Nanobody recognition of an ArsR-family regulator

The target was a DNA-binding transcriptional regulator of the ArsR family from Actinomycetes.

Target sequence, possibly a single domain: MTTYPTDAWAALGDPRRREIVERLADRPQTVAELTGELPISQPAISQHLKVLRDSELVSFRPDGARRVYQLRPDGIAALRADLDRFWSSALANFKQLADAEAASPKEK

Starting nanobody, numbered sequentially along the chain: EVQLVESGGGLVQAGGSLRLSCVASGIKLSLLLAAWYRQPPGNERDWVATIFLGKPYYADSVKGRFTVSRDNAKNTLYLQMNSLEPEDTATYYCWDFTYGIWGQGTLVTVSS

Structure prediction before any mutation:
Amino acid sequence: MTTYPTDAWAALGDPRRREIVERLADRPQTVAELTGELPISQPAISQHLKVLRDSELVSFRPDGARRVYQLRPDGIAALRADLDRFWSSALANFKQLADAEAASPKEK
Amino acid sequence: EVQLVESGGGLVQAGGSLRLSCVASGIKLSLLLAAWYRQPPGNERDWVATIFLGKPYYADSVKGRFTVSRDNAKNTLYLQMNSLEPEDTATYYCWDFTYGIWGQGTLVTVSS
Repeated sequence: MTTYPTDAWAALGDPRRREIVERLADRPQTVAELTGELPISQPAISQHLKVLRDSELVSFRPDGARRVYQLRPDGIAALRADLDRFWSSALANFKQLADAEAASPKEK
Repeated sequence: EVQLVESGGGLVQAGGSLRLSCVASGIKLSLLLAAWYRQPPGNERDWVATIFLGKPYYADSVKGRFTVSRDNAKNTLYLQMNSLEPEDTATYYCWDFTYGIWGQGTLVTVSS
């Protein structure tokens, strides 16, 4: 049985989901608030949040007709546990991602 | 303008210390993952140290000698480098995972 950390790392491969996680790391937010802060359409944000929920990285609580999303503590702890346990291979993945970003012609 | 600017590099004798700074502007430095890499002359860029959601991680070659930290109020990532060896000679780069950007680098030269 695969652990949730593998699914969570795959979910963070998308830069738009990384930006959503950044905003939720700062504070809990609704889809409307995220749409106001990010250059991402509201339907796309809702879809990204579903992926993040399915990967156990975010949860929500109801607030009237709206959902307030936040980082899920158990999901964050699982990512950290992965790094503690698998840091050599996780760091190789970070290096490969960083090397791919460095090869981009866009540097400023 | 969005950028990362490294500073603090220079020439140092083996056994010495340097502290590198990486100041982010135009963005908030990633809370998720920020890292230091280095490129020795004529070689590929190698991972050095990472802060992931507040927890530091280090390459084996620098463990115990280097310390990564951040100051959120100053939007700055630091690398404290102690017990420097000639093999640490490299251009050091700061990297932000969320936005996928690099700094321009700061050169560290360690003489024997």

All structures and outcomes were predicted by computation, and none was measured.

1. The first candidate was L31→K + L53→F. In CDR1, L31 had rested on target A25 and made a backbone hydrogen bond to E22; in CDR2, L53 had touched target I76 and made one to R80. Introducing the pair increased predicted affinity, and it became the running best. Both backbone bonds survived, K31 formed a salt bridge with target D26, and F53 additionally reached target L71. Charge pairing and fuller hydrophobic contact may each have contributed.

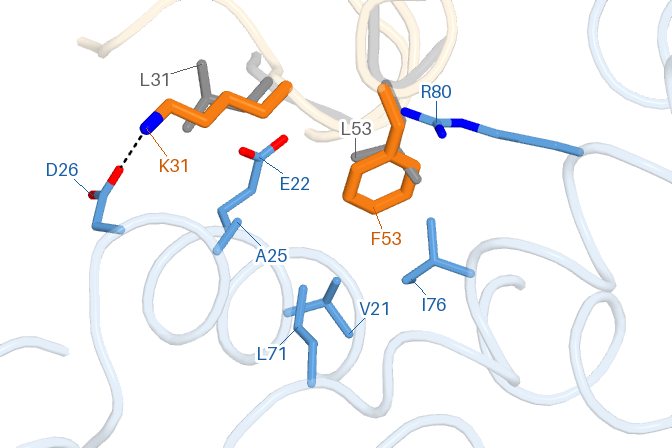
L31→K + L53→F near target E22, D26, L71, I76 and R80, with old side chains gray, new ones orange and target residues blue. Throughout, dashed lines are the polar contacts of just the one model drawn; the text follows the consensus of the predictions, so the two can differ.

2. T50→I + F53→D altered CDR2, where T50 had touched target L91 and F53 had lain against L71 and I76. With this variant adopted, the binder was predicted to bind more loosely. I50 only grazed target L83, while D53 kept I76 but lost L71 and the bond to R80. A carboxylate probably suited that nonpolar patch poorly, although either edit could have been responsible.

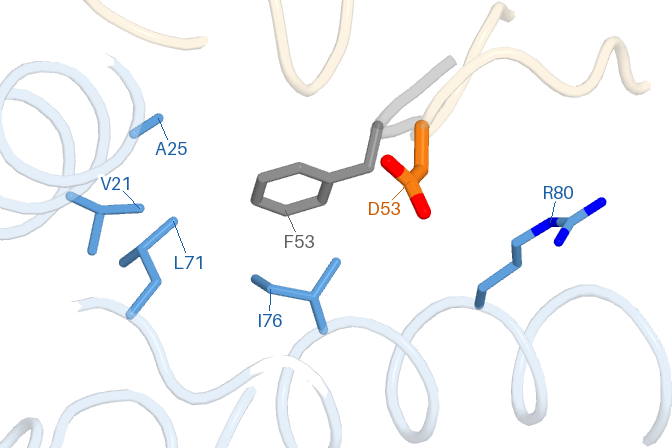
F53→D beside target L71, I76 and R80.

3. Y57→I + T98→H replaced a CDR2 tyrosine lying on target L83 and D84, and a CDR3 threonine that touched target E19 and hydrogen-bonded to R18 and E22. Predicted affinity was severely compromised. No reliable binding arrangement emerged, so there were no new contacts to inspect. Losing the tyrosine's broad ring or the threonine's compact polar fit were both plausible causes.

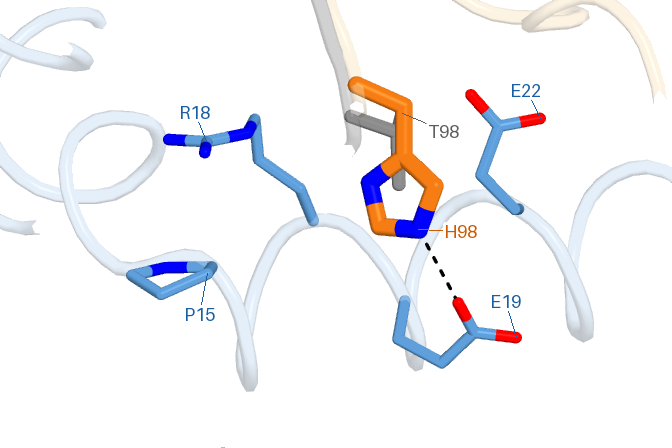
T98→H among target R18, E19 and E22.

4. S30→H + L33→W changed CDR1, where S30 had hydrogen-bonded to target E22 and L33 had nestled against L91 and F94. Against the target, this candidate was predicted to perform far worse than the running best. The complex could not be modelled with confidence. Both replacements were bulkier, suggesting crowding at one or both sites.

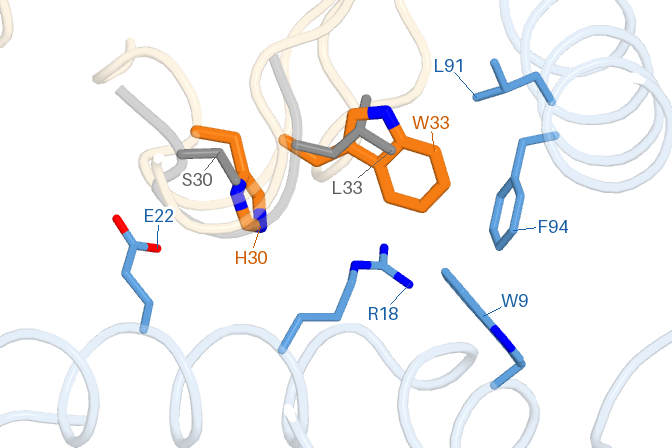
S30→H + L33→W near target E22, L91 and F94.

5. F53→D + Y57→Q removed the CDR2 rings that had covered target L71 and I76, and L83 and D84, respectively. The pair was predicted to hurt binding greatly, and no dependable placement was found. Since D53 had still allowed a complex in candidate 2, losing Y57 may have added to the damage, though the two candidates also differed at position 50.

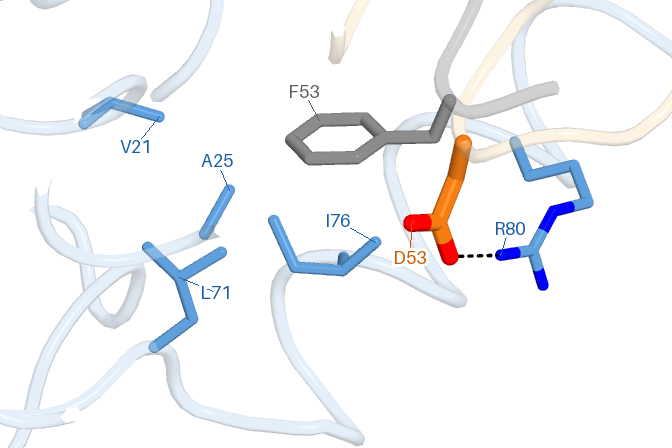
F53→D with target V21, L71, I76 and R80.

6. In F52→W + Y99→Q, the CDR2 phenylalanine had sat among target W9, L79, R80 and L83, and the CDR3 tyrosine had packed against and hydrogen-bonded to target E19. With these edits in place, predicted engagement was worse than for the running best. W52 reached the same neighbours, Q99 scarcely met E19, and binder K28 lost its salt bridge to target D26. The larger ring may have shifted the binder, or glutamine may have covered E19 too thinly.

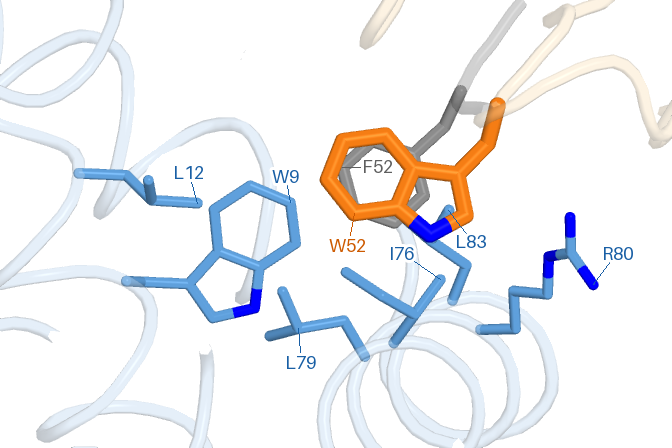
F52→W among target W9, L79, R80 and L83.

7. A59→L enlarged a CDR2 residue that had only brushed target W87. Introducing it left predicted affinity about unchanged, and it was not retained. L59 made no persistent contact with the target. The position apparently lay at the rim, where extra hydrophobic bulk had nothing to fill.

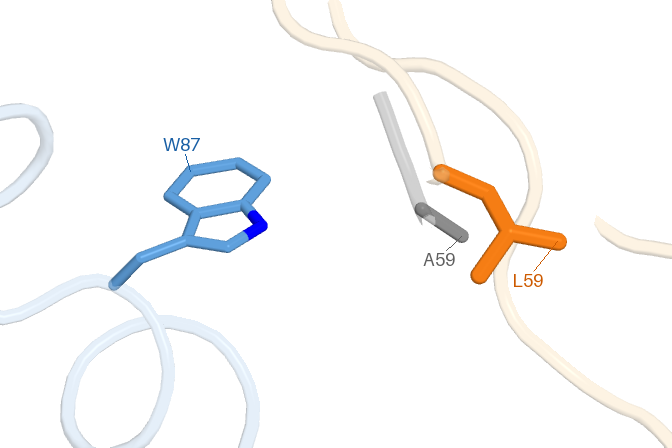
A59→L near target W87.

8. F53→G alone stripped away the CDR2 side chain that had lain on target L71 and I76, beside the backbone bond to R80. The resulting binder was predicted to bind far more loosely and had no credible docked structure. This single edit showed the position's importance: glycine presumably left the hydrophobic patch uncovered and may also have loosened the loop.

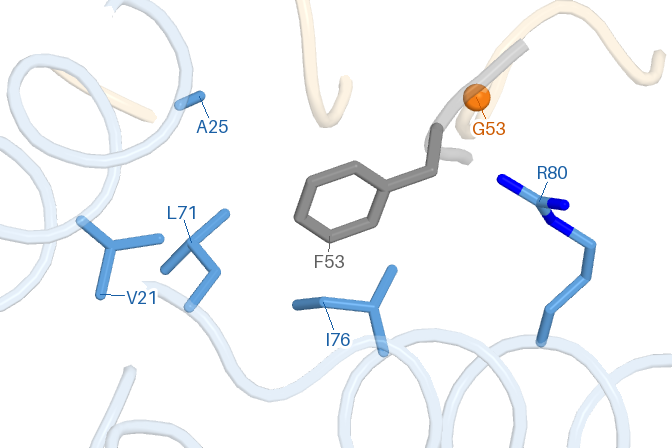
F53→G beside target L71, I76 and R80.

9. L32→F + Y99→Q involved a CDR1 leucine that had touched target R18, V21 and E22, with a backbone bond to the last, and the tyrosine on target E19. Predicted affinity was compromised. F32 kept the same neighbours without the backbone bond, and Q99 hydrogen-bonded to E19 without packing against it. Both candidates carrying Q99 had now fallen short, but neither separated its effect from that of an enlarged side chain elsewhere.

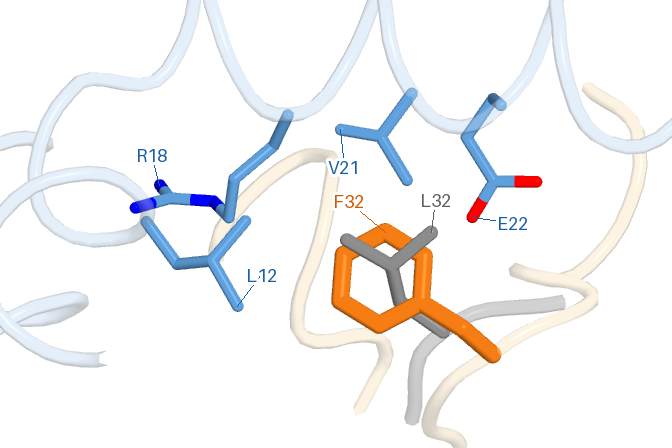
L32→F against target R18, V21 and E22.

10. F53→I put a branched aliphatic group in place of the ring on target L71 and I76. This candidate was predicted to perform worse than the running best. I53 touched I76 and R80 and preserved the backbone bond, but missed L71, while binder L32 came away from target V21 and E22. Hydrophobicity alone seemed insufficient; the ring's reach and shape probably mattered too.

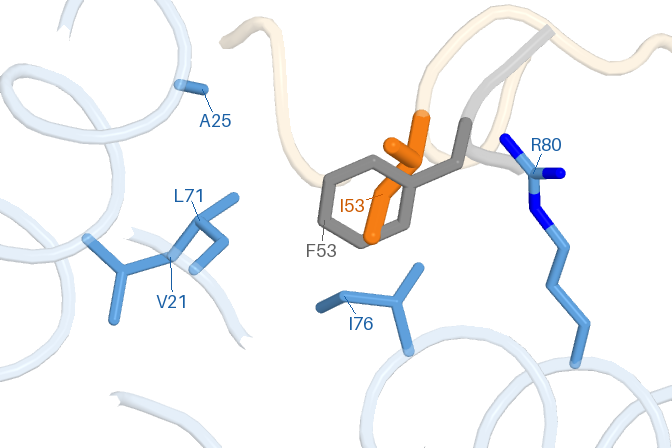
F53→I with target V21, L71, I76 and R80.

11. K28→R + G100→E changed a CDR1 lysine paired with target D26 and a CDR3 glycine with no lasting target contact. Together they were predicted to help binding, and both joined the running best. R28 maintained the salt bridge, while E100 formed a new one with target R18 and touched A98. That added charge pair was the likeliest explanation, although E100 was not tested separately.

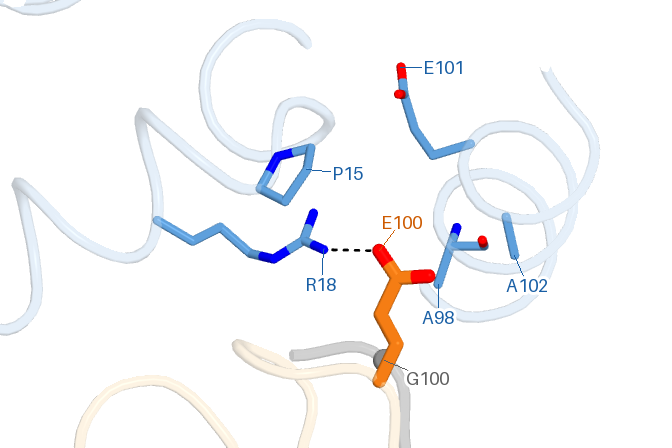
G100→E near target R18 and A98.

12. Y99→H exchanged the CDR3 ring resting on target E19 for a smaller one. With it in place, the target was predicted to be engaged about as well as by the running best, which was retained. H99 hydrogen-bonded to E19, and binder E100 came close to the like-charged target E101. A polar contact may have compensated for the reduced packing.

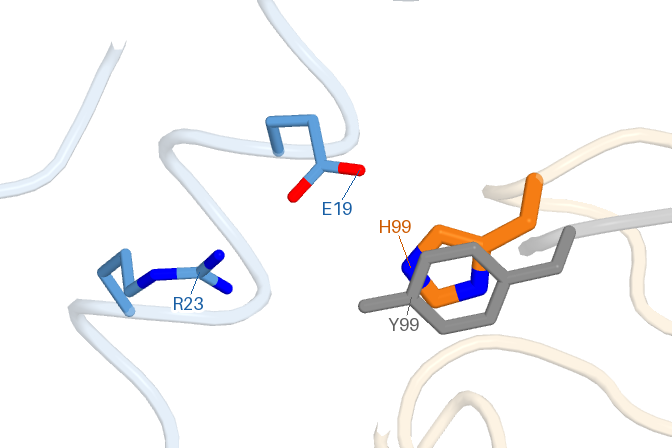
Y99→H beside target E19 and R23.

13. Y99→F removed only the hydroxyl from the same residue on target E19. The edit left predicted affinity essentially unchanged and was not carried forward. F99 lay against E19 as tyrosine had. The hydroxyl therefore seemed dispensable, and several kinds of ring could serve here.

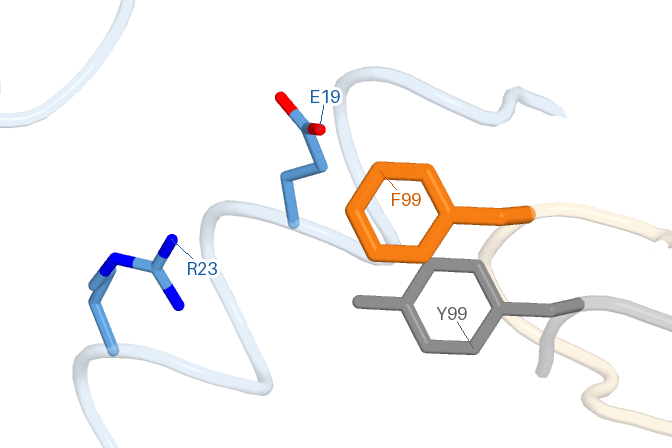
Y99→F beside target E19 and R23.

14. L32→I moved the branch point of the CDR1 side chain touching target R18, V21 and E22. Once it was adopted, the binder was predicted to bind more tightly, making this the running best. I32 kept those neighbours and also reached target L12. With no added volume, the gain probably came from a better match to the nonpolar surface formed by L12, V21 and the stems of the charged residues.

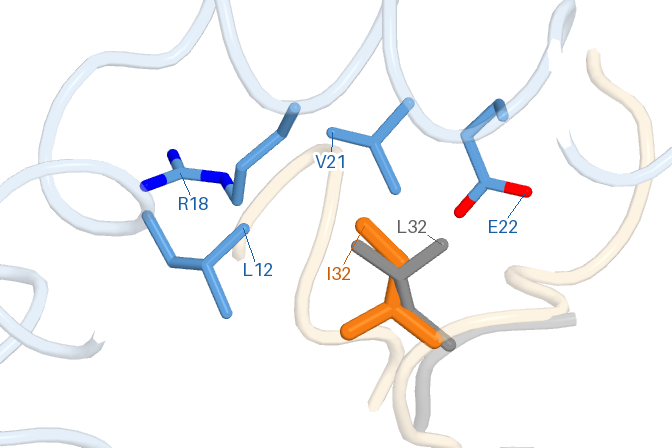
L32→I among target L12, R18, V21 and E22.

15. F53→L + Y99→V replaced two rings: F53 by now touched target V21 and I76 and still bonded to R80, while Y99 packed against and hydrogen-bonded to target E19. Predicted affinity was severely compromised, and no trustworthy complex was obtained. L53 had supported a complex in the starting design, so the short, nonpolar V99, or the loss of both rings together, may have been decisive.

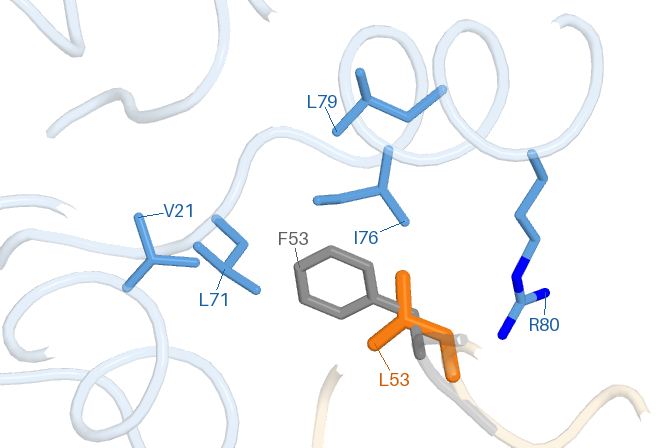
F53→L with target V21, I76 and R80.

16. T98→K lengthened the CDR3 residue that had fitted against target R18 and E22 and hydrogen-bonded to both, to R18 through the backbone. This candidate was predicted to perform far worse than the running best. K98 gained a salt bridge to target E19 and still touched E22, but both hydrogen bonds vanished, as did binder Y99's contacts with E19. The new charge pair apparently could not replace threonine's close fit, consistent with the setback involving H98.

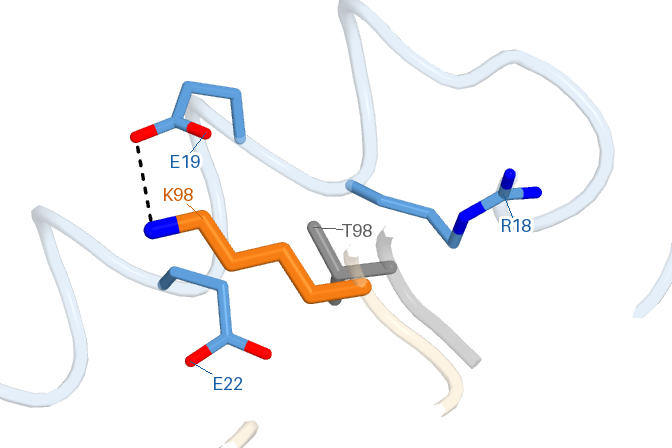
T98→K among target R18, E19 and E22.

17. F97→W enlarged the CDR3 ring that had lain on target L12 and R18, with a backbone bond to R18. The edit was predicted to make little difference to binding and was not kept. W97 reproduced those contacts, while neighbouring binder residues traded theirs: I32, for example, lost target L12 but gained a backbone bond to E22. The larger ring seemed to be accommodated without net benefit.

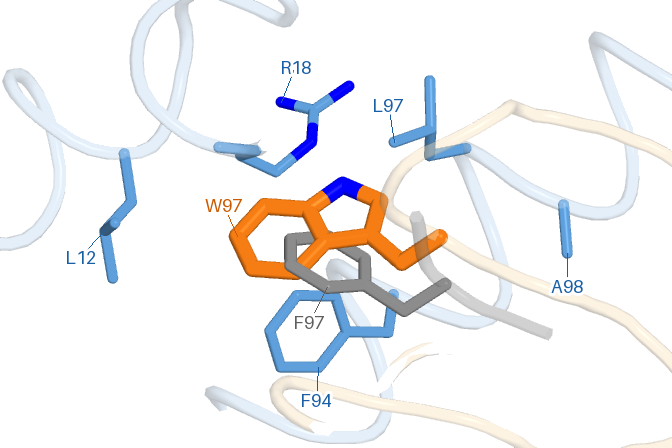
F97→W against target L12 and R18.

The best design overall was candidate 14, carrying K28→R + L31→K + L32→I + L53→F + G100→E. It was predicted to bind far better than the starting nanobody, with moderate confidence in the modelled interface.

Final sequence: EVQLVESGGGLVQAGGSLRLSCVASGIRLSKILAAWYRQPPGNERDWVATIFFGKPYYADSVKGRFTVSRDNAKNTLYLQMNSLEPEDTATYYCWDFTYEIWGQGTLVTVSS

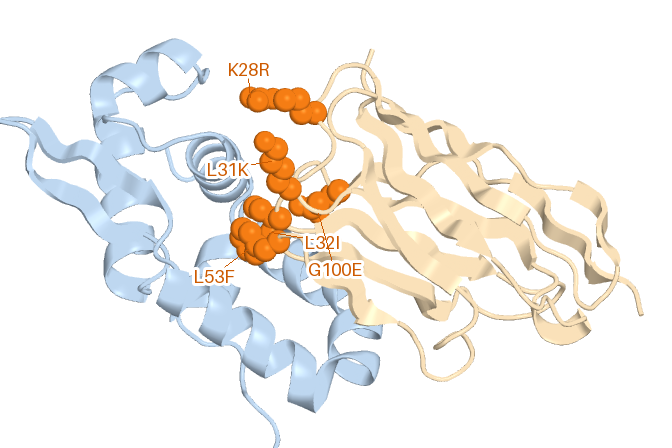
The final complex, with the target pale blue, the binder pale orange and side chains differing from the start as orange spheres.

The predictions favored a binder that covered the nonpolar surfaces of the target's helices with well-fitted side chains. Phenylalanine at binder position 53 suited the patch around target I76, and isoleucine at 32 suited L12 and V21. Binder F52 lay among target W9, L79 and L83, Y57 on L83 and L91, and framework W47 on W87 and L91. Binder L33 covered target F94, and either phenylalanine or tryptophan served at 97, against target L12 and R18.

Among the polar contacts, the predictions favored basic residues at binder 28 and 31 facing target D26, K55 facing target D84, and glutamate at 100 facing target R18. Small hydroxyl-bearing residues at binder 30 and 98 bonded to target E22, and tyrosine, phenylalanine or histidine at 99 met target E19.

The clearest things to avoid were glycine or isoleucine at binder 53 and lysine at 98, even with its salt bridge. Aspartate at 53, added bulk at 30, 32, 33 or 52, and loss of the ring at 57 or 99 were also disfavored, though only in paired edits.